# Shaping a minibinder against a bacterial C_GCAxxG_C_C protein

The target is a bacterial protein of the C_GCAxxG_C_C family, possibly a single domain of it.

Target sequence: MNRVEKTVDLHRNGGLSCSQAIVTAYGESYGMDPEMTKMLGRPWAGGIGHQALTCGYLTGAALVLALALNNKDEGKSRRDLDKAIRILFSRFKERHGGATMCKELLGADLTTEEGLKKILEEKLVAKYCHSEDGIGRDVAGILEELI

The binder is a 90-residue miniprotein.

Starting sequence: MKEKLKELKKELRKKRGKPFKFKINDDVFVKVKNAKFDDDDEDDDDVPGIVKLVLIRGGDDEDDEDAQVVSVEANSIKDALDMVENFALL

This is the structural model for those sequences.
Amino acid sequence: MNRVEKTVDLHRNGGLSCSQAIVTAYGESYGMDPEMTKMLGRPWAGGIGHQALTCGYLTGAALVLALALNNKDEGKSRRDLDKAIRILFSRFKERHGGATMCKELLGADLTTEEGLKKILEEKLVAKYCHSEDGIGRDVAGILEELI
Amino acid sequence: MKEKLKELKKELRKKRGKPFKFKINDDVFVKVKNAKFDDDDEDDDDVPGIVKLVLIRGGDDEDDEDAQVVSVEANSIKDALDMVENFALL
Repeated sequence: MNRVEKTVDLHRNGGLSCSQAIVTAYGESYGMDPEMTKMLGRPWAGGIGHQALTCGYLTGAALVLALALNNKDEGKSRRDLDKAIRILFSRFKERHGGATMCKELLGADLTTEEGLKKILEEKLVAKYCHSEDGIGRDVAGILEELI
Repeated sequence: MKEKLKELKKELRKKRGKPFKFKINDDVFVKVKNAKFDDDDEDDDDVPGIVKLVLIRGGDDEDDEDAQVVSVEANSIKDALDMVENFALL
């Protein structure tokens, strides 16, 4: 199972949130312990602490880019990371009509009871996030192009 | 999570519609308010029925002012387990 497939599988079947799934799937390549990647990925779930803001796949991918582009030349590391994150978001936005927030991508706001009820009853996470052609596969695919 | 969902499934059948609270993990609780199923086949979680759930994050009761709470109605045991799983993964 490659890292793209593992990202989706960890979210769909592995009991991890979106951000935890992508950081865990890629963090192994950089010697990260799974308990560490679960911890570091947790705050980004539900669009940053369940605020329905920036998609947890995107914020988790930014953490992966930090690991992948780390360099002892701190100036180069900062420039490479900033550039990669800009490209990640640019490519993602192009595929998703400019949307980056969980509530925009799902078409429902998990911070409201009505929105959360819709997400659960219409199975929007399965439909949009960890589906075969969903957001998780898109973001992990972009990561493979950048690292 | 897979093992917890199997446990919840067993409790749903054992309780036969009586209300109960169930811990999924340190952050997520489920309150089953009512459950009625069309048959008693323990191997089939597609059994049509109604399961009324209260899903709770950040507390162990729906009255906790700091908790995120949502009430949902599932149309089968499978649908109920799916809703619980998706809530926990958000």

The target site combines helices and loops, taking in His11 to Cys18, Arg42, Ala45, Gly46, His50 and much of the stretch from Leu106 to His130. Every structure and reported effect on binding comes from computation, not experiment. Mutated positions always belong to the binder.

## p.Leu89Lys

Does p.Leu89Lys do anything to predicted binding? Yes, it strengthens it, and the mutation is kept.

Leu89, in the binder's second helix, rests against the target's Gly15 and Leu16. Lysine keeps Gly15 and hydrogen-bonds to the backbone of target His11 and Arg12, while binder Leu90 leaves target Val125. Reaching this exposed backbone seems to matter more than hydrophobic packing.

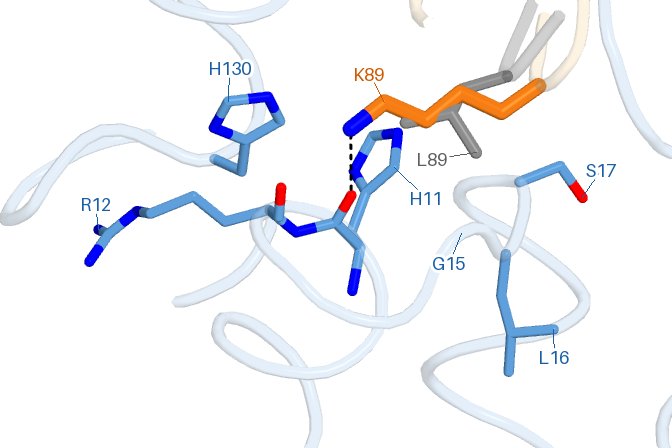
p.Leu89Lys near target His11, Arg12, Gly15 and Leu16, with the old side chain gray, the new one orange and target residues blue. These views use one predicted model apiece and draw its polar contacts as dashes; the description keeps to bonds found in a majority of the models.

## p.Gln68Met + p.Phe87Asp

Does this pair disrupt association with the target? Yes, modelled association is severely disrupted, and both mutations are dropped.

Gln68, on the fourth strand, hydrogen-bonds to the target's Leu110 backbone and touches Leu116; methionine meets only Thr111. In the second helix, Phe87 covers target Leu116 and Leu120, but aspartate reaches only Leu120. A charge against leucines is probably costly, though either mutation could be responsible.

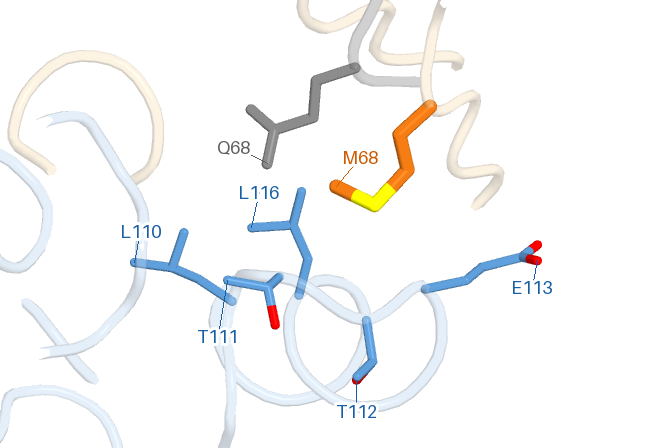
p.Gln68Met beside target Leu110, Thr111 and Leu116.

## p.Val69Glu + p.Val70Met

How would you characterise this pair's effect on predicted binding? It is strongly unfavourable, so neither is kept.

On the fourth strand, Val69 grazes target Glu113, whereas glutamate makes no lasting contact. Met70 retains valine's packing on target Leu116 and Lys117 but loses Glu113. Binder Ser71 and Val72 also lose contacts, suggesting an unsettled strand that new polar contacts elsewhere cannot offset.

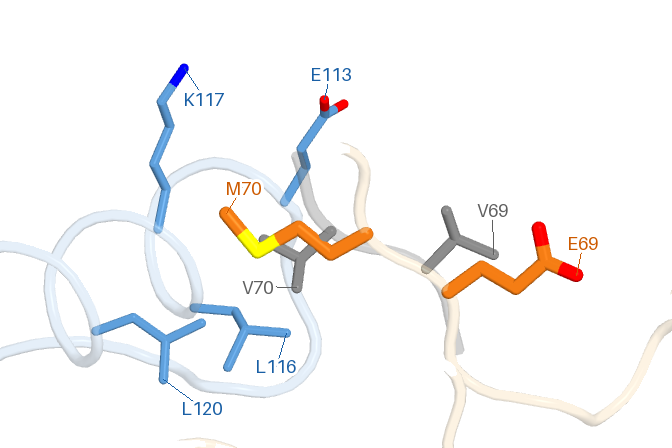
p.Val69Glu and p.Val70Met with target Glu113, Leu116 and Lys117.

## p.Gln68Arg + p.Asn86Gln

Is this variant predicted to bind more strongly than the best design so far? No, more weakly, and it is set aside.

Arg68 preserves the hydrogen bond to target Leu110 but trades Leu116 for Thr111. In the second helix, Asn86 only brushes target Leu120, while glutamine lies against Val125. Binder Ser71 and Lys89 lose hydrogen bonds to target Glu113 and Arg12, respectively, which may contribute.

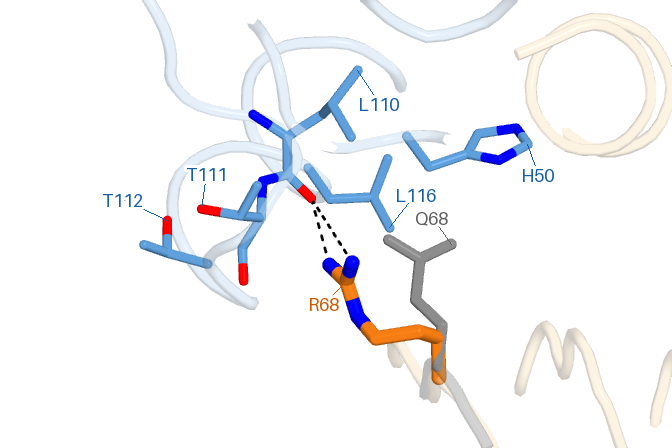
p.Gln68Arg near target Leu110, Thr111 and Leu116.

## p.Val69Ala + p.Glu73Asp

In what direction, if any, do these mutations move predicted binding? It stays about level, and neither is adopted.

Ala69, like valine, hardly meets target Glu113. Further along the strand, position 73 hydrogen-bonds to target Glu121 through its own backbone, which a shorter side chain can leave intact.

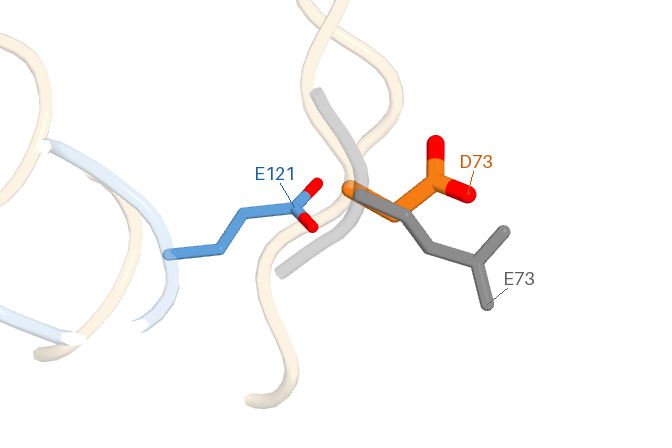
p.Glu73Asp beside target Glu121.

## p.Val72Leu + p.Leu90Phe

Is this pair a help, a hindrance or neither? It is a hindrance to predicted binding and is discarded.

Leu72, on the fourth strand, touches the same target residues as valine: Lys117, Leu120 and Glu121. At the binder's tail, Phe90 keeps the backbone hydrogen bond to target His50 and adds packing on Leu110, Leu116, Ile119 and Val125. Binder Glu73, however, loses its bond to Glu121. The bulky ring may be wedging the partners apart.

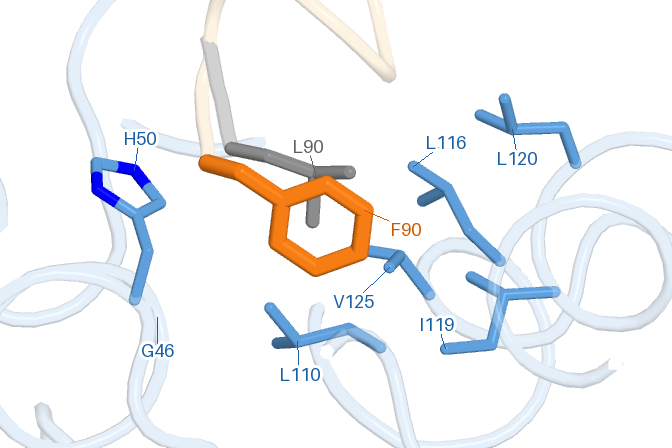
p.Leu90Phe among target His50, Leu110, Leu116, Ile119 and Val125.

## p.Asp27Glu

Does p.Asp27Glu change predicted binding at all? Not really, so it is not retained.

Asp27, in a binder loop, has no stable partner. The longer glutamate forms a salt bridge with target Arg42. It may add little because water competes for exposed charges.

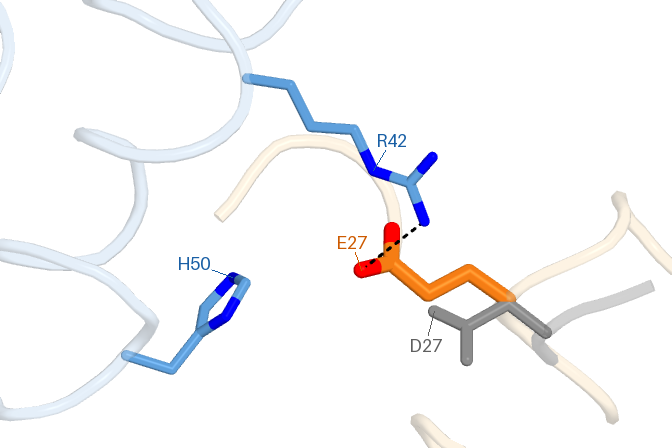
p.Asp27Glu near target Arg42 and His50.

## p.Glu85Gln

Does p.Glu85Gln disrupt association? No, modelled association is essentially unaffected, and the best design so far stands.

Neither side chain at this second-helix position holds a steady contact with the target, so removing the charge apparently has little to act on.

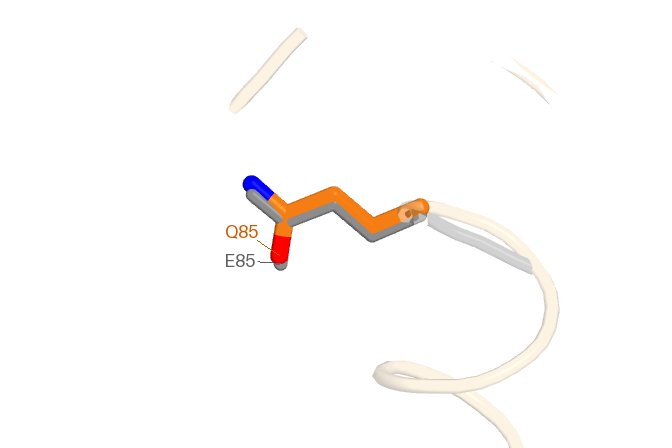
p.Glu85Gln, with no target residue close enough to draw.

## p.Glu85Gln + p.Lys89Ala

How is this combination's effect best characterised? It is favourable: predicted binding improves, and both mutations carry forward.

Ala89 gives up lysine's contacts with target Arg12 and Gly15 but bonds to His11 through its own backbone. Position 85, previously unengaged, now hydrogen-bonds to the Arg12 backbone, and binder Met1 settles on Gly15. Since p.Glu85Gln alone is neutral, alanine appears necessary for the gain, perhaps by making room for these neighbours.

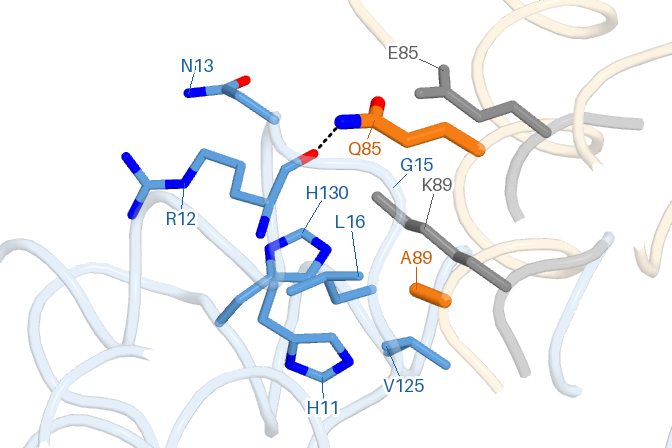
p.Lys89Ala and p.Glu85Gln near target His11, Arg12 and Gly15.

## p.Asp27Glu + p.Val70Ile

Is this variant a stronger binder than the best design so far? Yes, it is predicted to be stronger, and both mutations stay.

Asp27 now skims target Arg42, and glutamate makes that a salt bridge. Val70 by this point touches only target Leu116 and Lys117; isoleucine also reaches Glu113 while keeping the branched shape that suits strands. The earlier neutral result for p.Asp27Glu points toward isoleucine, although it is not tested alone.

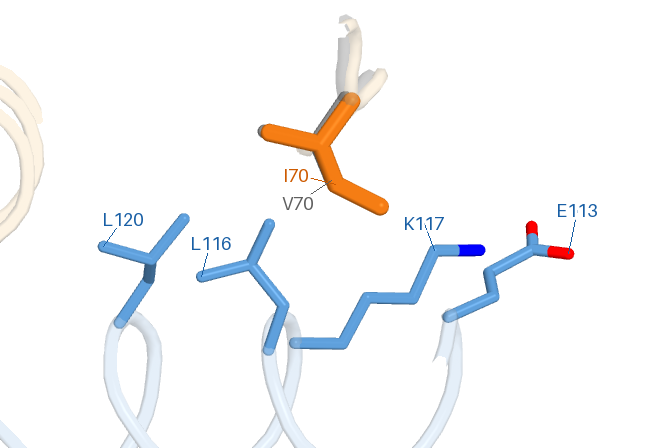
p.Val70Ile against target Glu113, Leu116 and Lys117.

## p.Asp79Arg + p.Gln85Tyr

Which way, if either, does this pair move predicted binding? Downward, so both are rejected.

Asp79, in the second helix, forms a salt bridge with target Lys123. Arginine puts a positive charge there instead, and binder Lys78 also comes close. Tyr85 keeps the bond to target Arg12 and adds hydrogen bonding and packing with His130, while binder Met1 loses its backbone bond to Asn13. Repulsion is the likeliest cause, despite a new bridge from binder Asp82 to Lys123.

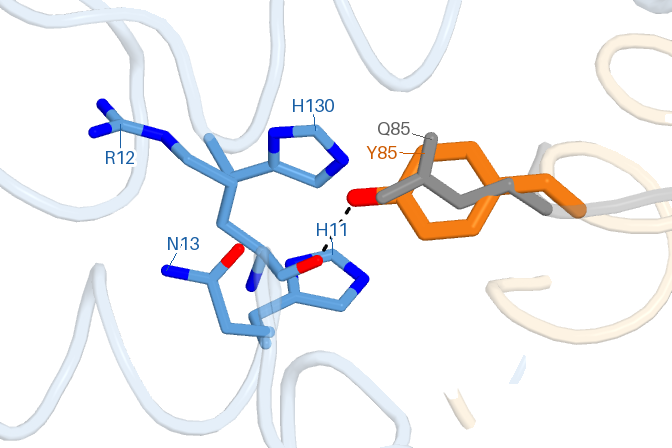
p.Gln85Tyr near target Arg12, Asn13 and His130.

## p.Val72Leu

What is the verdict on p.Val72Leu: help, hindrance or neither? Neither, really, for predicted binding, and valine remains.

Leucine turns glancing contacts with target Lys117 and Leu120 into proper packing, without evident benefit. This casts suspicion on Phe90 in the earlier pairing, though the surrounding design has since changed.

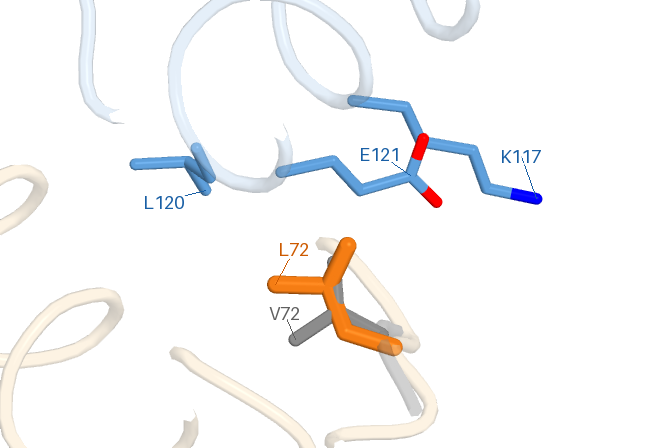
p.Val72Leu beside target Lys117, Leu120 and Glu121.

## p.Gln68Leu + p.Gln85Trp

Does this pair do anything to predicted binding? Not appreciably, and it is not taken forward.

Leu68 loses the hydrogen bond to target Leu110 but stays on Leu116. Trp85 keeps the Arg12 backbone bond and spreads across target Arg12, Ala126 and His130. Binder Phe87 loses Leu116, and Leu90 loses its backbone bond to target Gly46. Gains and losses may cancel.

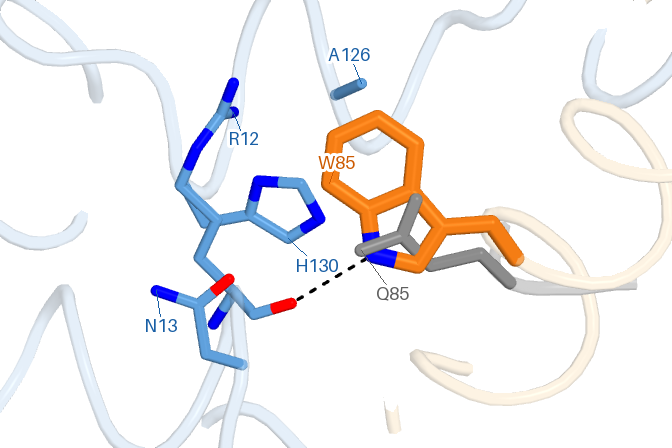
p.Gln85Trp against target Arg12, Ala126 and His130.

## p.Ile70Leu

Does p.Ile70Leu disrupt association? Yes, modelled association weakens, so isoleucine stays.

Leucine keeps target Glu113, Leu116 and Lys117 and even adds Leu120, so the contacts do not explain the decline. Like methionine, it lacks the branch next to the backbone that valine and isoleucine share, which may help hold this strand in shape.

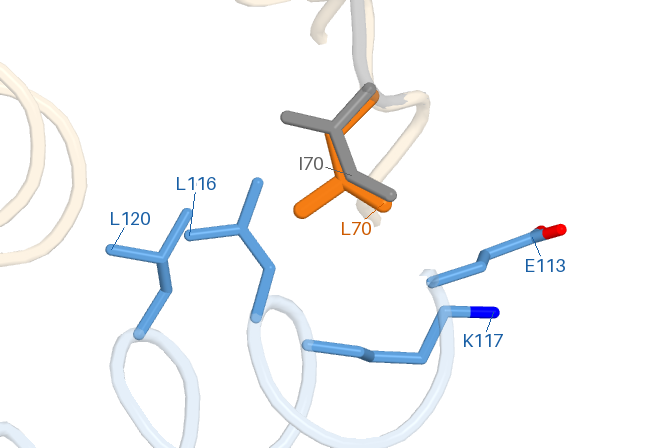
p.Ile70Leu with target Glu113, Leu116, Lys117 and Leu120.

## p.Asp82Lys + p.Phe87Val

How would you describe this pair's effect? It is highly unfavourable: predicted binding suffers badly, and both are dropped.

Lys82, in the second helix, touches target Lys123 as aspartate does, but brings a like charge. Val87 keeps target Leu120 and loses Leu116, while binder Met83 comes off Leu120. Both replacements of Phe87 accompany large declines, suggesting the ring matters, though neither is tested alone.

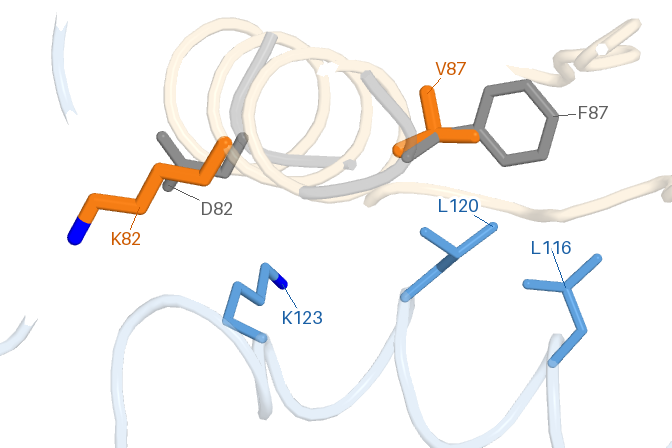
p.Phe87Val and p.Asp82Lys near target Leu116, Leu120 and Lys123.

## p.Glu27Asp + p.Asn86Gln

Is this variant predicted to bind more strongly than the best design so far? No, it is about equivalent and is not adopted.

Aspartate also bridges to target Arg42 here. Asn86 now packs against target Lys123 and Val125 and bonds to the Val125 and Ala126 backbone; glutamine does the same and adds Leu124. Both conservative swaps seem tolerated, hinting that Arg68 explains the earlier decline alongside Gln86.

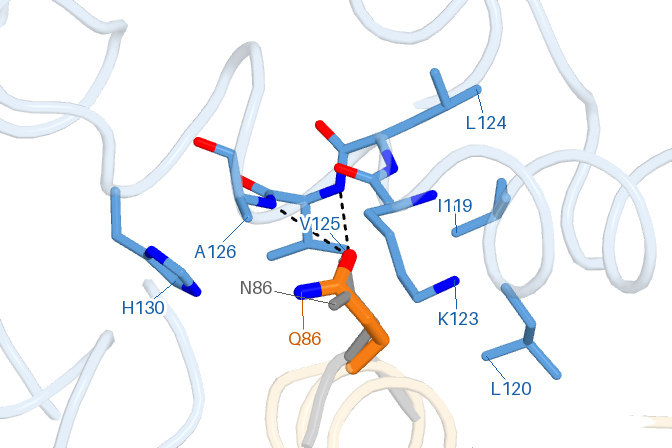
p.Asn86Gln near target Lys123, Leu124, Val125 and Ala126.

## What this target wants

The best design overall carries p.Asp27Glu + p.Val70Ile + p.Glu85Gln + p.Leu89Ala relative to the start. It is predicted to bind far better, with a confidently modelled interface.

Final sequence: MKEKLKELKKELRKKRGKPFKFKINDEVFVKVKNAKFDDDDEDDDDVPGIVKLVLIRGGDDEDDEDAQVISVEANSIKDALDMVQNFAAL

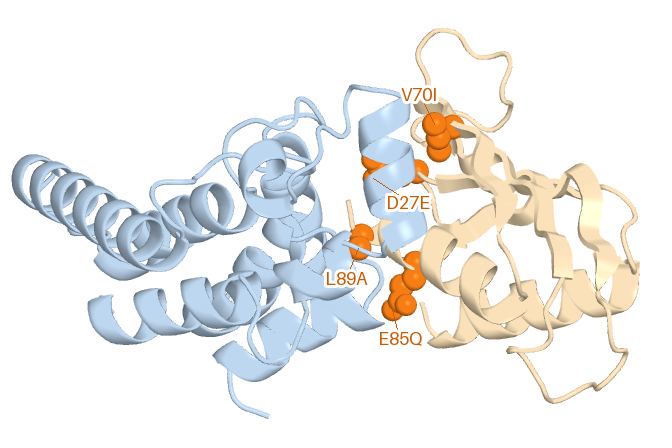
The final complex, with the target pale blue, the binder pale orange and side chains that differ from the start as orange spheres.

The predictions favor hydrophobic cover for the target's Leu116 and Leu120, supplied by binder Ile70, Met83 and Phe87. Position 70 appears to want a side chain branched near the backbone, and 87 a large aromatic. Glutamine at 68 holds both target Leu110 and Leu116.

Around that core, they favor hydrogen bonds to the target's backbone from binder Met1, Gln85, Asn86 and Leu90, with a small alanine at 89. Acidic residues at 79 and 82 suit target Lys123, and either acid at 27 can pair with Arg42.

They disfavor designs with positive charge near Lys123, a smaller residue at 87, leucine or methionine at 70, methionine or arginine at 68, glutamate at 69 or phenylalanine at 90. Of these, only leucine at 70 is tested alone, and it shows that extra contacts need not improve predicted binding.